Tuning a helical minibinder against an HTH merR-type domain-containing protein

The target, an HTH merR-type domain-containing protein: MQAITIGEASRRTGWSPRMLRYLEQTGLVAPRRTNASYRRYGIRELNQLSALGELRRRFGVELSELTFALRLRRDPELRAAVETWLEGTSVPASDDVSPAWFEWEQRKHERLLAARDAA

The starting binder, 72 residues long: MLSAREKKQRFLLIIAFVDILYDDDEEVFISILERMDPEFLIRLYDFVDENSDDPSYKELVEKVIKKKKKKQ

Here is the predicted structure of the unmutated complex.
Amino acid sequence: MQAITIGEASRRTGWSPRMLRYLEQTGLVAPRRTNASYRRYGIRELNQLSALGELRRRFGVELSELTFALRLRRDPELRAAVETWLEGTSVPASDDVSPAWFEWEQRKHERLLAARDAA
Amino acid sequence: MLSAREKKQRFLLIIAFVDILYDDDEEVFISILERMDPEFLIRLYDFVDENSDDPSYKELVEKVIKKKKKKQ
């Protein structure tokens, strides 16, 4: 199968073109660009789009949660903080309070999505 | 409303989803799986079965599930 345009990807996957551009902006999908800067979606990107849709539909995962997890791959300080949180002691006050940086990142991504999802 | 433990378990599941979708270090992936409760591992297994062509992810998840069931 040849790589397809954003319009064809939208029709095949059910993601709106606006959402496809958002998914690219966040790094969740990385379509190739032609010399004229048109987006091209191959089989890898289409499989990613299908899986992302399933995560939202069946598992209730927010895109902001996925982008945060993706960021951990390239940010060692953030990864270390998350690891401390995951392994940390469960004191009553800290059990009910997520680390401020985690909540800040969640709200930042929710604001980016607000026009579409009202998150 | 999720408890603190459930929030951590949900986040572990989300990290595992990203590791599968974007290929990560197998050793890191196993370390994540070892921290997950069986109910979350079962959800991950369903996702891997449907969304990954790489049998190694499915095999790793199955192995950890079996290990945790023996502990019970």
């Amino acid at each position: 199968m040849q790589a397809i345009t954003i319009g064809e990807a939208s029709r095949r996957t059910g993601w709106s073109p606006r959402m496809l551009r958002y998914l690219e902006q966040t790094g969740l999908v990385a379509p190739r660009r032609t010399n004229a800067s048109y987006r091209r979606y191959g089989i890898r990107e289409l499989n990613q789009l299908s899986a992302l849709g399933e995560l939202r539909r069946r598992f209730g995962v927010e895109l902001s949660e996925l982008t945060f997890a993706l960021r951990l791959r390239r940010d060692p300080e953030l990864r270390a903080a998350v690891e401390t949180w995951l392994e940390g002691t469960s004191v009553p006050a800290s059990d009910d309070v997520s680390p401020a940086w985690f909540e800040w990142e969640q709200r930042k991504h929710e604001r980016l999505l607000a026009a579409r999802d009202a998150a | 409303m999720l408890s603190a433990r459930e929030k951590k378990q949900r986040f572990l599941l989300i990290i595992a989803f990203v590791d599968i979708l974007y290929d990560d270090d197998e050793e890191v992936f196993i370390s994540i799986l070892e921290r997950m409760d069986p109910e979350f591992l079962i959800r991950l297994y369903d996702f891997v079965d449907e969304n990954s062509d790489d049998p190694s992810y499915k095999e790793l998840v199955e192995k950890v599930i079996k290990k945790k069931k023996k502990k019970q």

The site is largely helical, with a hydrophobic surface that includes target L55, F59, F68 and W85, and charged neighbours such as target E65 and R73. The binder meets it mainly with helices 1 and 3. All structures and outcomes here are computed predictions, not assay results. Below, residues belong to the binder unless marked as the target's.

Trial 1. Is K8S likely to improve, impair or maintain binding?

Result: It likely impairs it. In helix 1, K8 lies against target W85 and L86 and hydrogen-bonds to the former's backbone. Serine seems too short for that job, and F11 also loses target W85, despite new contacts between R5 and target V91.

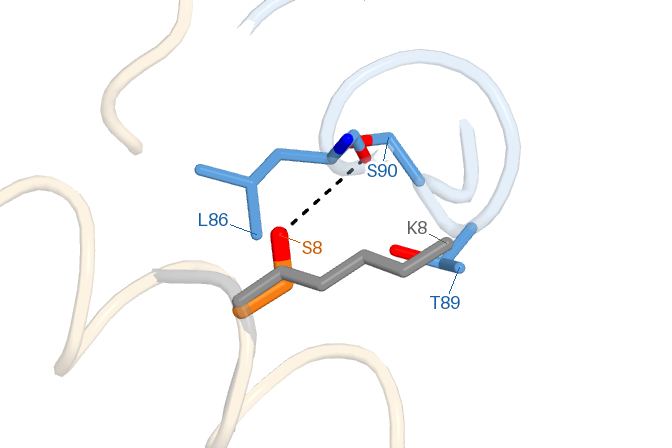
K8S near target L86, T89 and S90, with the old binder overlaid on the new pose (old side chain gray, new orange, target blue). Throughout, dashed lines are the polar contacts of just the one model drawn; the text counts only contacts that most of the models share.

Trial 2. True or false: I14M, D23K and D46L weaken predicted binding.

Result: True. Methionine in helix 1 loses I14's contact with target L66, loop position 23 loses its backbone hydrogen bond to target R73, and position 46 no longer grazes target R58. Any of these could contribute.

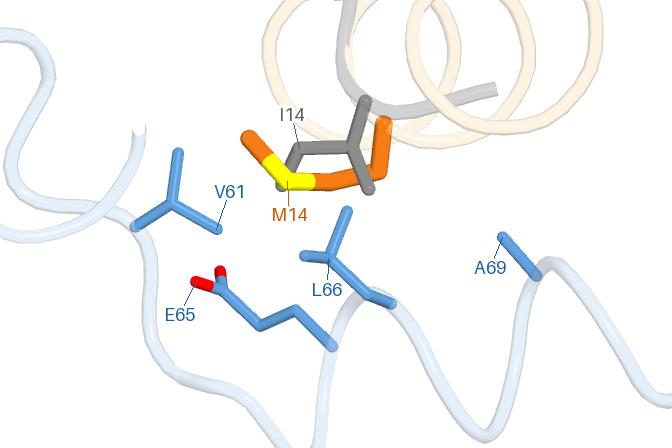
I14M beside target V61, E65, L66 and A69.

Trial 3. Is binding preserved, improved or reduced following I20V?

Result: Improved, in the prediction. Neither side chain at this helix 1 position steadily touches the target, so the contacts do not explain the gain. I20V is carried forward.

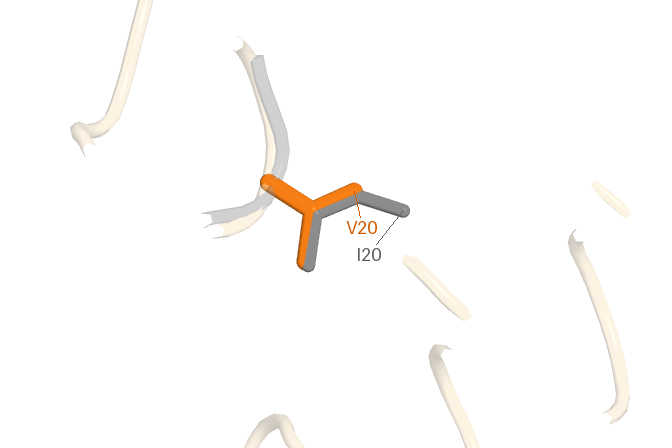
I20V, with no target residue close enough to draw.

Trial 4. Do I14S, F17V, L21W and R35N improve, impair or maintain binding?

Result: They likely impair it greatly. The smaller residues at 14 and 17 both lose target V61, and V17 also loses target F59. In helix 2, N35 gives up salt bridges to target E83 and E87. W21 settles against target Q48, A51 and L52, apparently too little compensation.

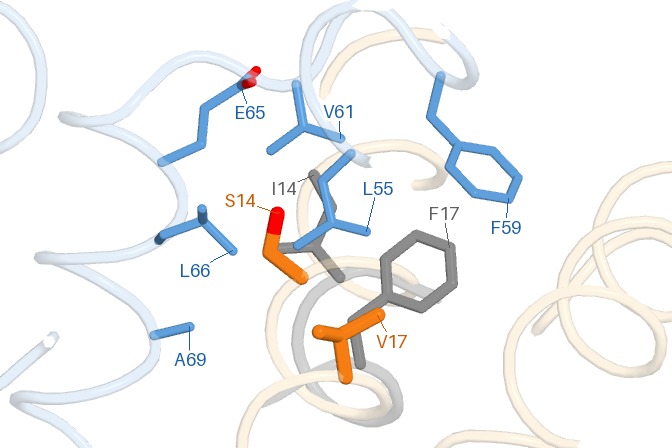
I14S and F17V among target L55, F59, V61, E65 and L66.

Trial 5. True or false: with F11L, V28E and K58L, the binder falls behind the best design so far.

Result: False; it is predicted to bind better. The pose shifts, L11 keeps contact with target F68 and W85, and E28 in helix 2 gains a salt bridge to target R79, which valine only grazed. Position 58 stays off the interface. The new charge pair may help, but no mutation is tested alone. All three are kept.

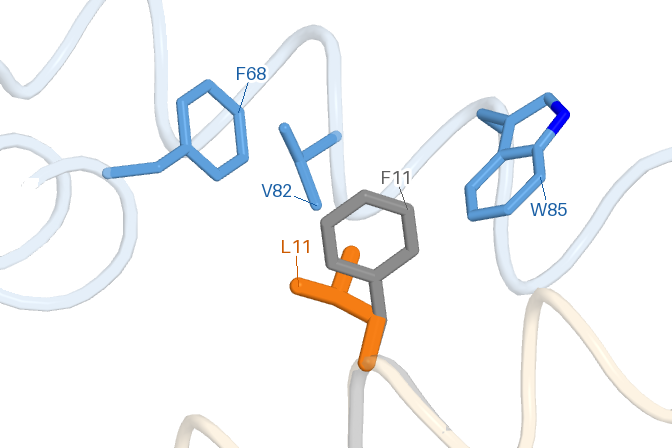
F11L near target F68, V82 and W85, with the old binder overlaid.

Trial 6. Is binding preserved, improved or reduced following R5H, P38L, I42K and K69E?

Result: Predicted to be preserved. All four positions lose their contacts, including I42's packing with target A100 and W104 and K69's salt bridge to target E105, suggesting these are dispensable. A tie leaves the best design so far unchanged.

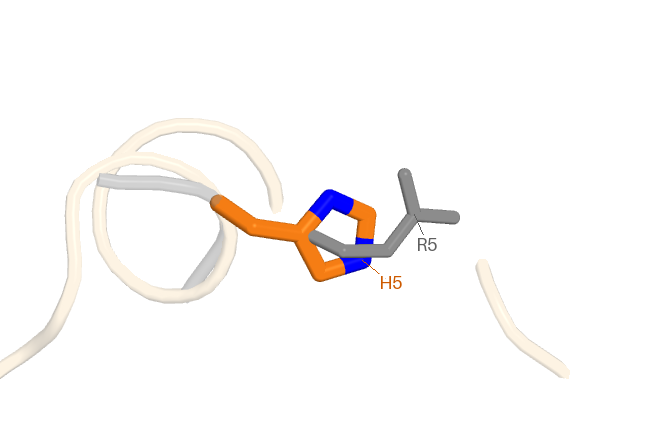
R5H with the old binder overlaid and no target residue nearby.

Trial 7. Should K7Q, R43Q and E59L improve, impair or maintain binding?

Result: They likely maintain it. The glutamines at 7 and 43 still rest against target W85 and F59 respectively, so neither contact seems to need a positive charge. Position 59, in helix 4, has no steady partner either way.

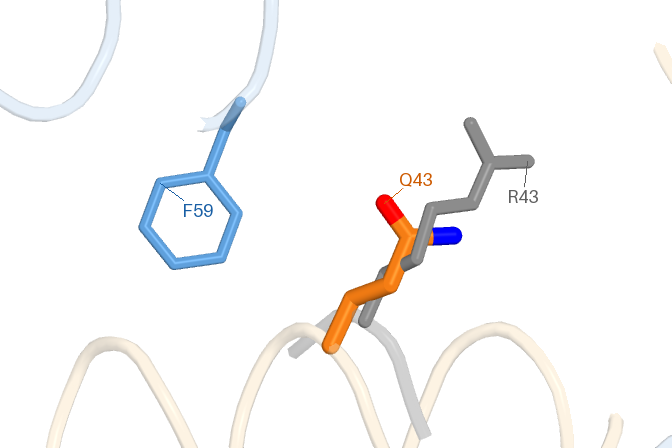
R43Q beside target F59.

Trial 8. True or false: D24L lowers predicted affinity.

Result: False; it is predicted to bind about as well. This loop residue loses its salt bridge to target R73, and Y22 loses its backbone hydrogen bond there. E28 picks up the arginine, which may compensate.

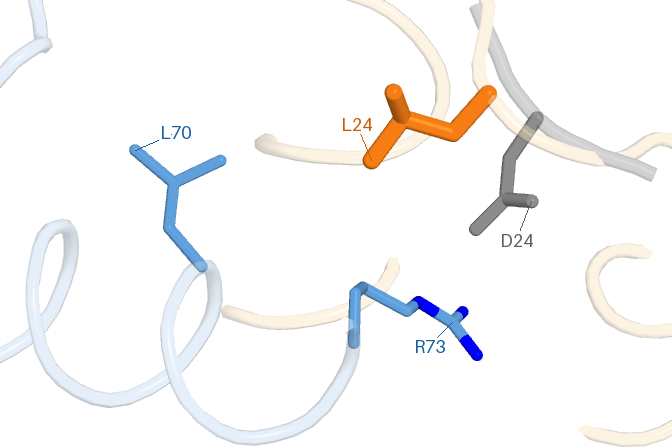
D24L near target L70 and R73.

Trial 9. Is binding preserved, improved or reduced following K7S, K8R and R10E?

Result: Reduced, as modelled. R8 keeps lysine's contacts, but S7 lets go of target W85. E10 loses arginine's hydrogen bond to the target G60 backbone and its salt bridge to target E65. Reversing the charge near that glutamate is a plausible cause.

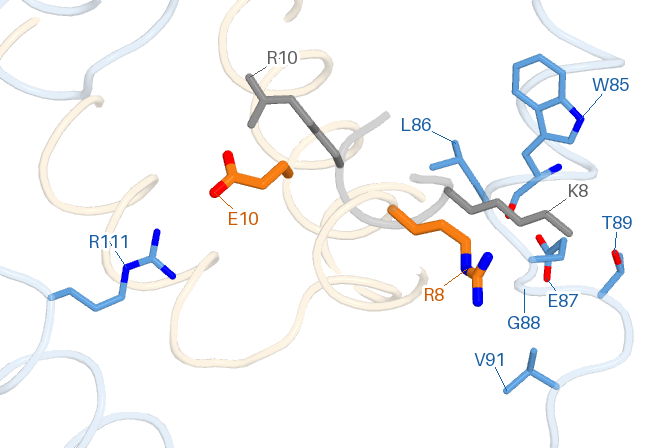
K8R and R10E, with target W85, L86, G88 and R111.

Trial 10. Are R5V, Y22K, E28Y and I42W likely to improve, impair or maintain binding?

Result: They likely impair it. The pose shifts, and K22 makes hydrogen bonds but lacks tyrosine's packing against target L28 and L70. Y28 touches target R79 without a salt bridge, while positions 5 and 42 disengage. Those two tolerated losing contact earlier, so suspicion falls on 22 and 28.

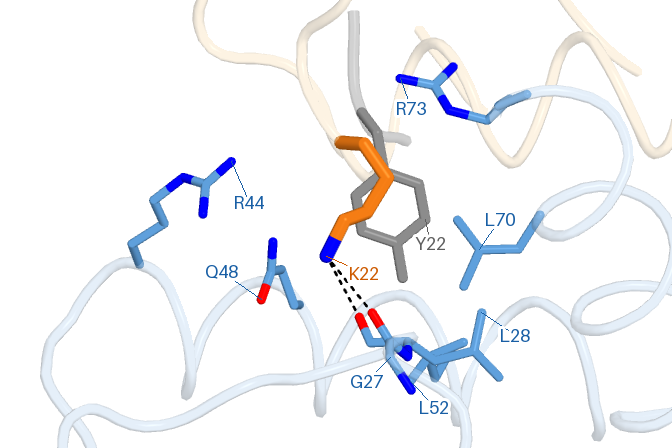
Y22K among target G27, L28, R44, L70 and R73.

Trial 11. True or false: with I42R, predicted binding falls below that of the best design so far.

Result: False; it stays about level. The pose shifts and this helix 3 position leaves target A100 and W104, again suggesting that its packing adds little.

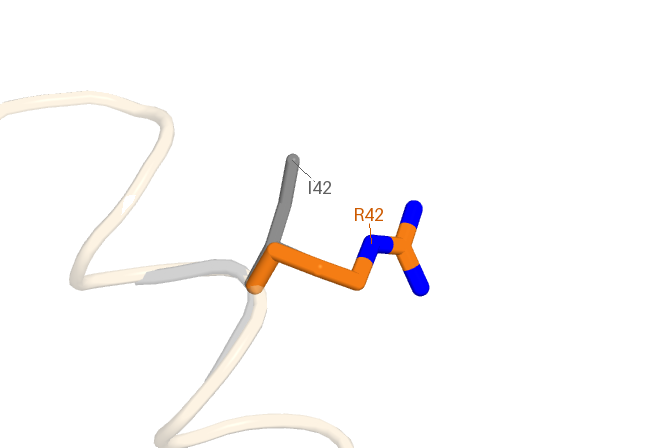
I42R with the old binder overlaid and no target residue in range.

Trial 12. Is binding preserved, improved or reduced following D24L, I42K, D54N and K69E?

Result: Preserved, by prediction. In a shifted pose, L24 leans on target R73 while E28 takes over the salt bridge. Positions 42 and 69 again lose their partners, and loop position 54 has none before or after.

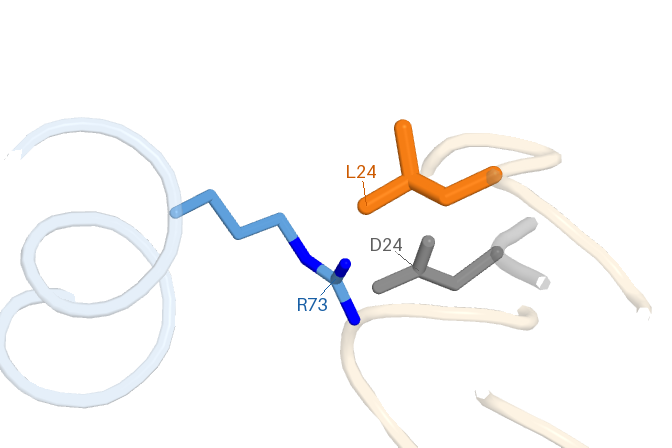
D24L beside target R73.

Trial 13. Do F47V, E62W and K68V improve, impair or maintain binding?

Result: They likely impair it severely. No reliable pose emerges, so new contacts cannot be read. F47 in helix 3 had covered target A51, L55 and F59, whereas the helix 4 positions had no steady contacts. Losing the large ring is the likeliest explanation, though it is not isolated.

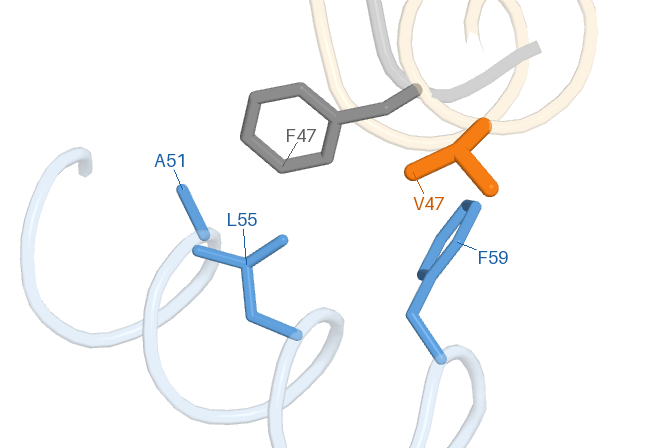
F47V laid onto the earlier pose, near target A51, L55 and F59.

Trial 14. True or false: R35L, I42V, E50K and K69M weaken binding.

Result: True, it is expected to bind less well. The pose shifts. K50 turns a like-charge encounter with target E54 into a salt bridge but gives up target R58, and L35 loses the bridges to target E83 and E87. These changes may matter more than the contacts lost at the tolerant positions 42 and 69.

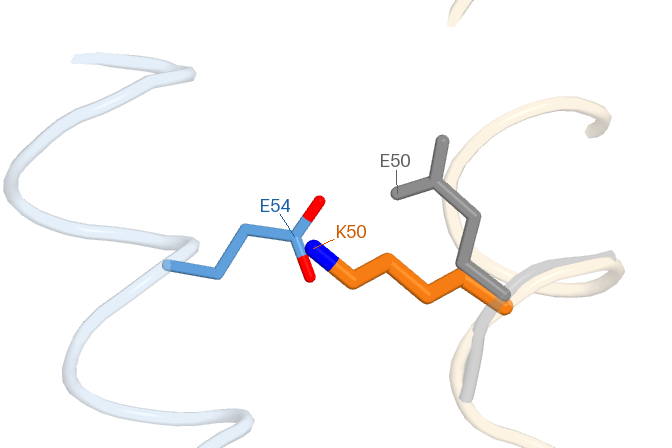
E50K beside target E54, with the old binder overlaid.

Trial 15. Is binding preserved, improved or reduced following R5H, I42Y, R43Q and K69E?

Result: Predicted binding is preserved. Although the pose shifts, Q43 stays against target F59. Positions 5, 42 and 69 disengage, while N51 gains a hydrogen bond to target E54.

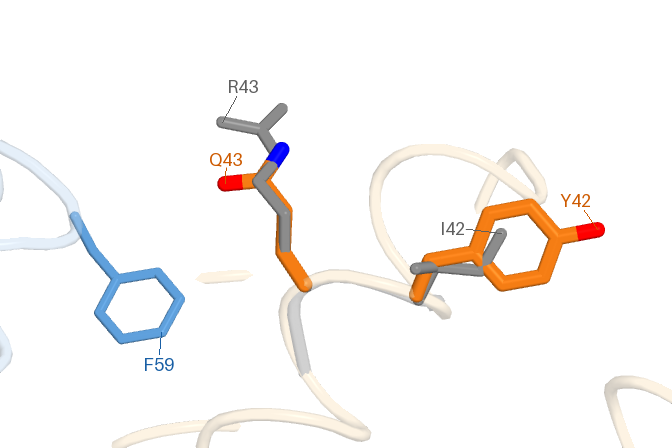
R43Q and I42Y with target F59, the old binder overlaid.

Trial 16. Is R10N likely to improve, impair or maintain binding?

Result: It likely impairs it. Short, neutral asparagine holds neither target E65 nor the target G60 backbone, and no other contact changes. Losing these links thus appears costly even without the charge reversal of R10E.

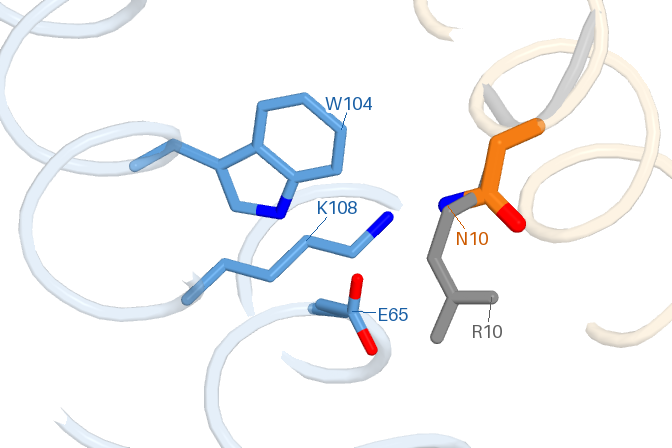
R10N with target E65, W104 and K108, the old binder overlaid.

Trial 17. True or false: R5W reduces predicted binding.

Result: False; it is about the same. Arginine touched target V91, while tryptophan finds no steady partner, and N51 gains a hydrogen bond to target E54. This spot early in helix 1 seems to contribute little.

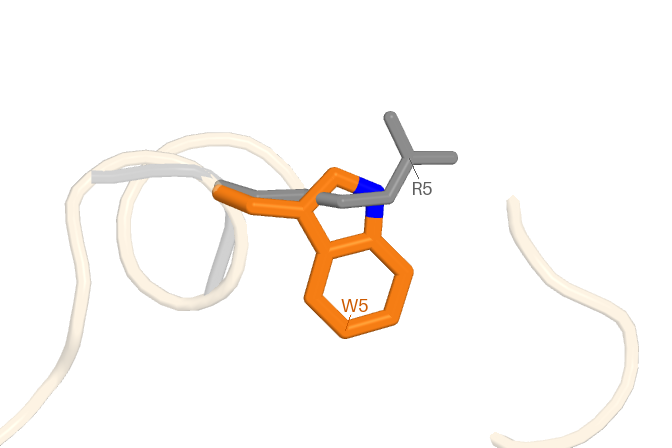
R5W with the old binder overlaid and no target residue close by.

Trial 18. Is binding preserved, improved or reduced following R35T, I42V, R43E and F47L?

Result: Sharply reduced, in the prediction. The binder cannot be placed with confidence. The mutations replace R35, partner of target E83 and E87, along with I42 and both helix 3 residues touching target F59. The collapse fits a need for F47, but the other mutations may share the blame.

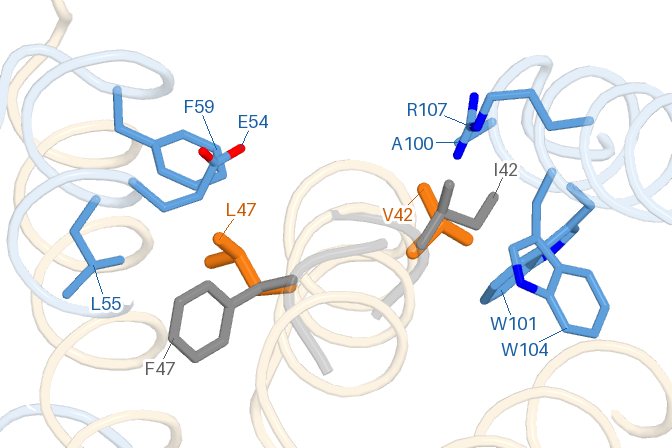
F47L and I42V, with target L55, F59, A100 and W104.

Trial 19. Do D19Y, L21V, D24L and R43Q improve, impair or maintain binding?

Result: They likely improve it. Target R73 trades salt bridges with D19 and D24 for a hydrogen bond with Y19, packing with L24 and a bridge with E28, which leaves target R79. V21 rests on target Q48, which leucine only brushed, Q43 keeps target F59, and D49 gains a bridge to target R111. Since D24L and R43Q appeared in ties, D19Y or L21V may drive the gain. All four are kept.

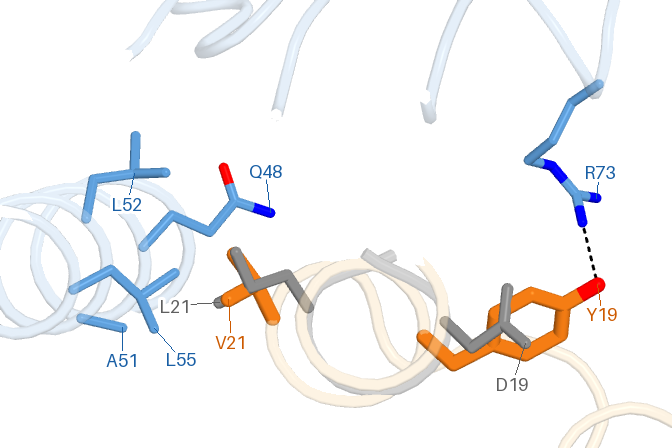
L21V and D19Y among target Q48, A51, L52, L55 and R73.

The overall best design carries F11L, D19Y, I20V, L21V, D24L, V28E, R43Q and K58L. It is predicted to bind far better than the start, with a confidently modelled interface.

Its sequence: MLSAREKKQRLLLIIAFVYVVYDLDEEEFISILERMDPEFLIQLYDFVDENSDDPSYLELVEKVIKKKKKKQ

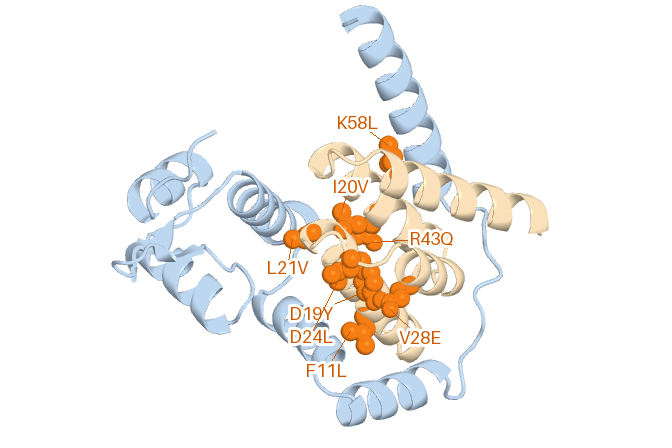
The final complex, target pale blue and binder pale orange, with mutated side chains as orange spheres.

For this target, the predictions favor a hydrophobic face built from L11, I14, I15, F17 and V18 in helix 1 and F47 in helix 3, with aromatic rings against target L55 and F59, and Y22 against target L28 and L70. They also favor long, positive side chains at 8 and 10, reaching the target W85 backbone and target E65 respectively, a preference backed by single mutations. Grouped mutations suggest keeping R35 near target E83 and surrounding target R73 with tyrosine at 19, leucine at 24 and an acid at 28. Positions 5, 42 and 69 appear permissive. The changes to avoid are short side chains at 8 or 10 and, less certainly, shrinking 14, 17 or 47, or removing the ring at 22 or the charge at 35.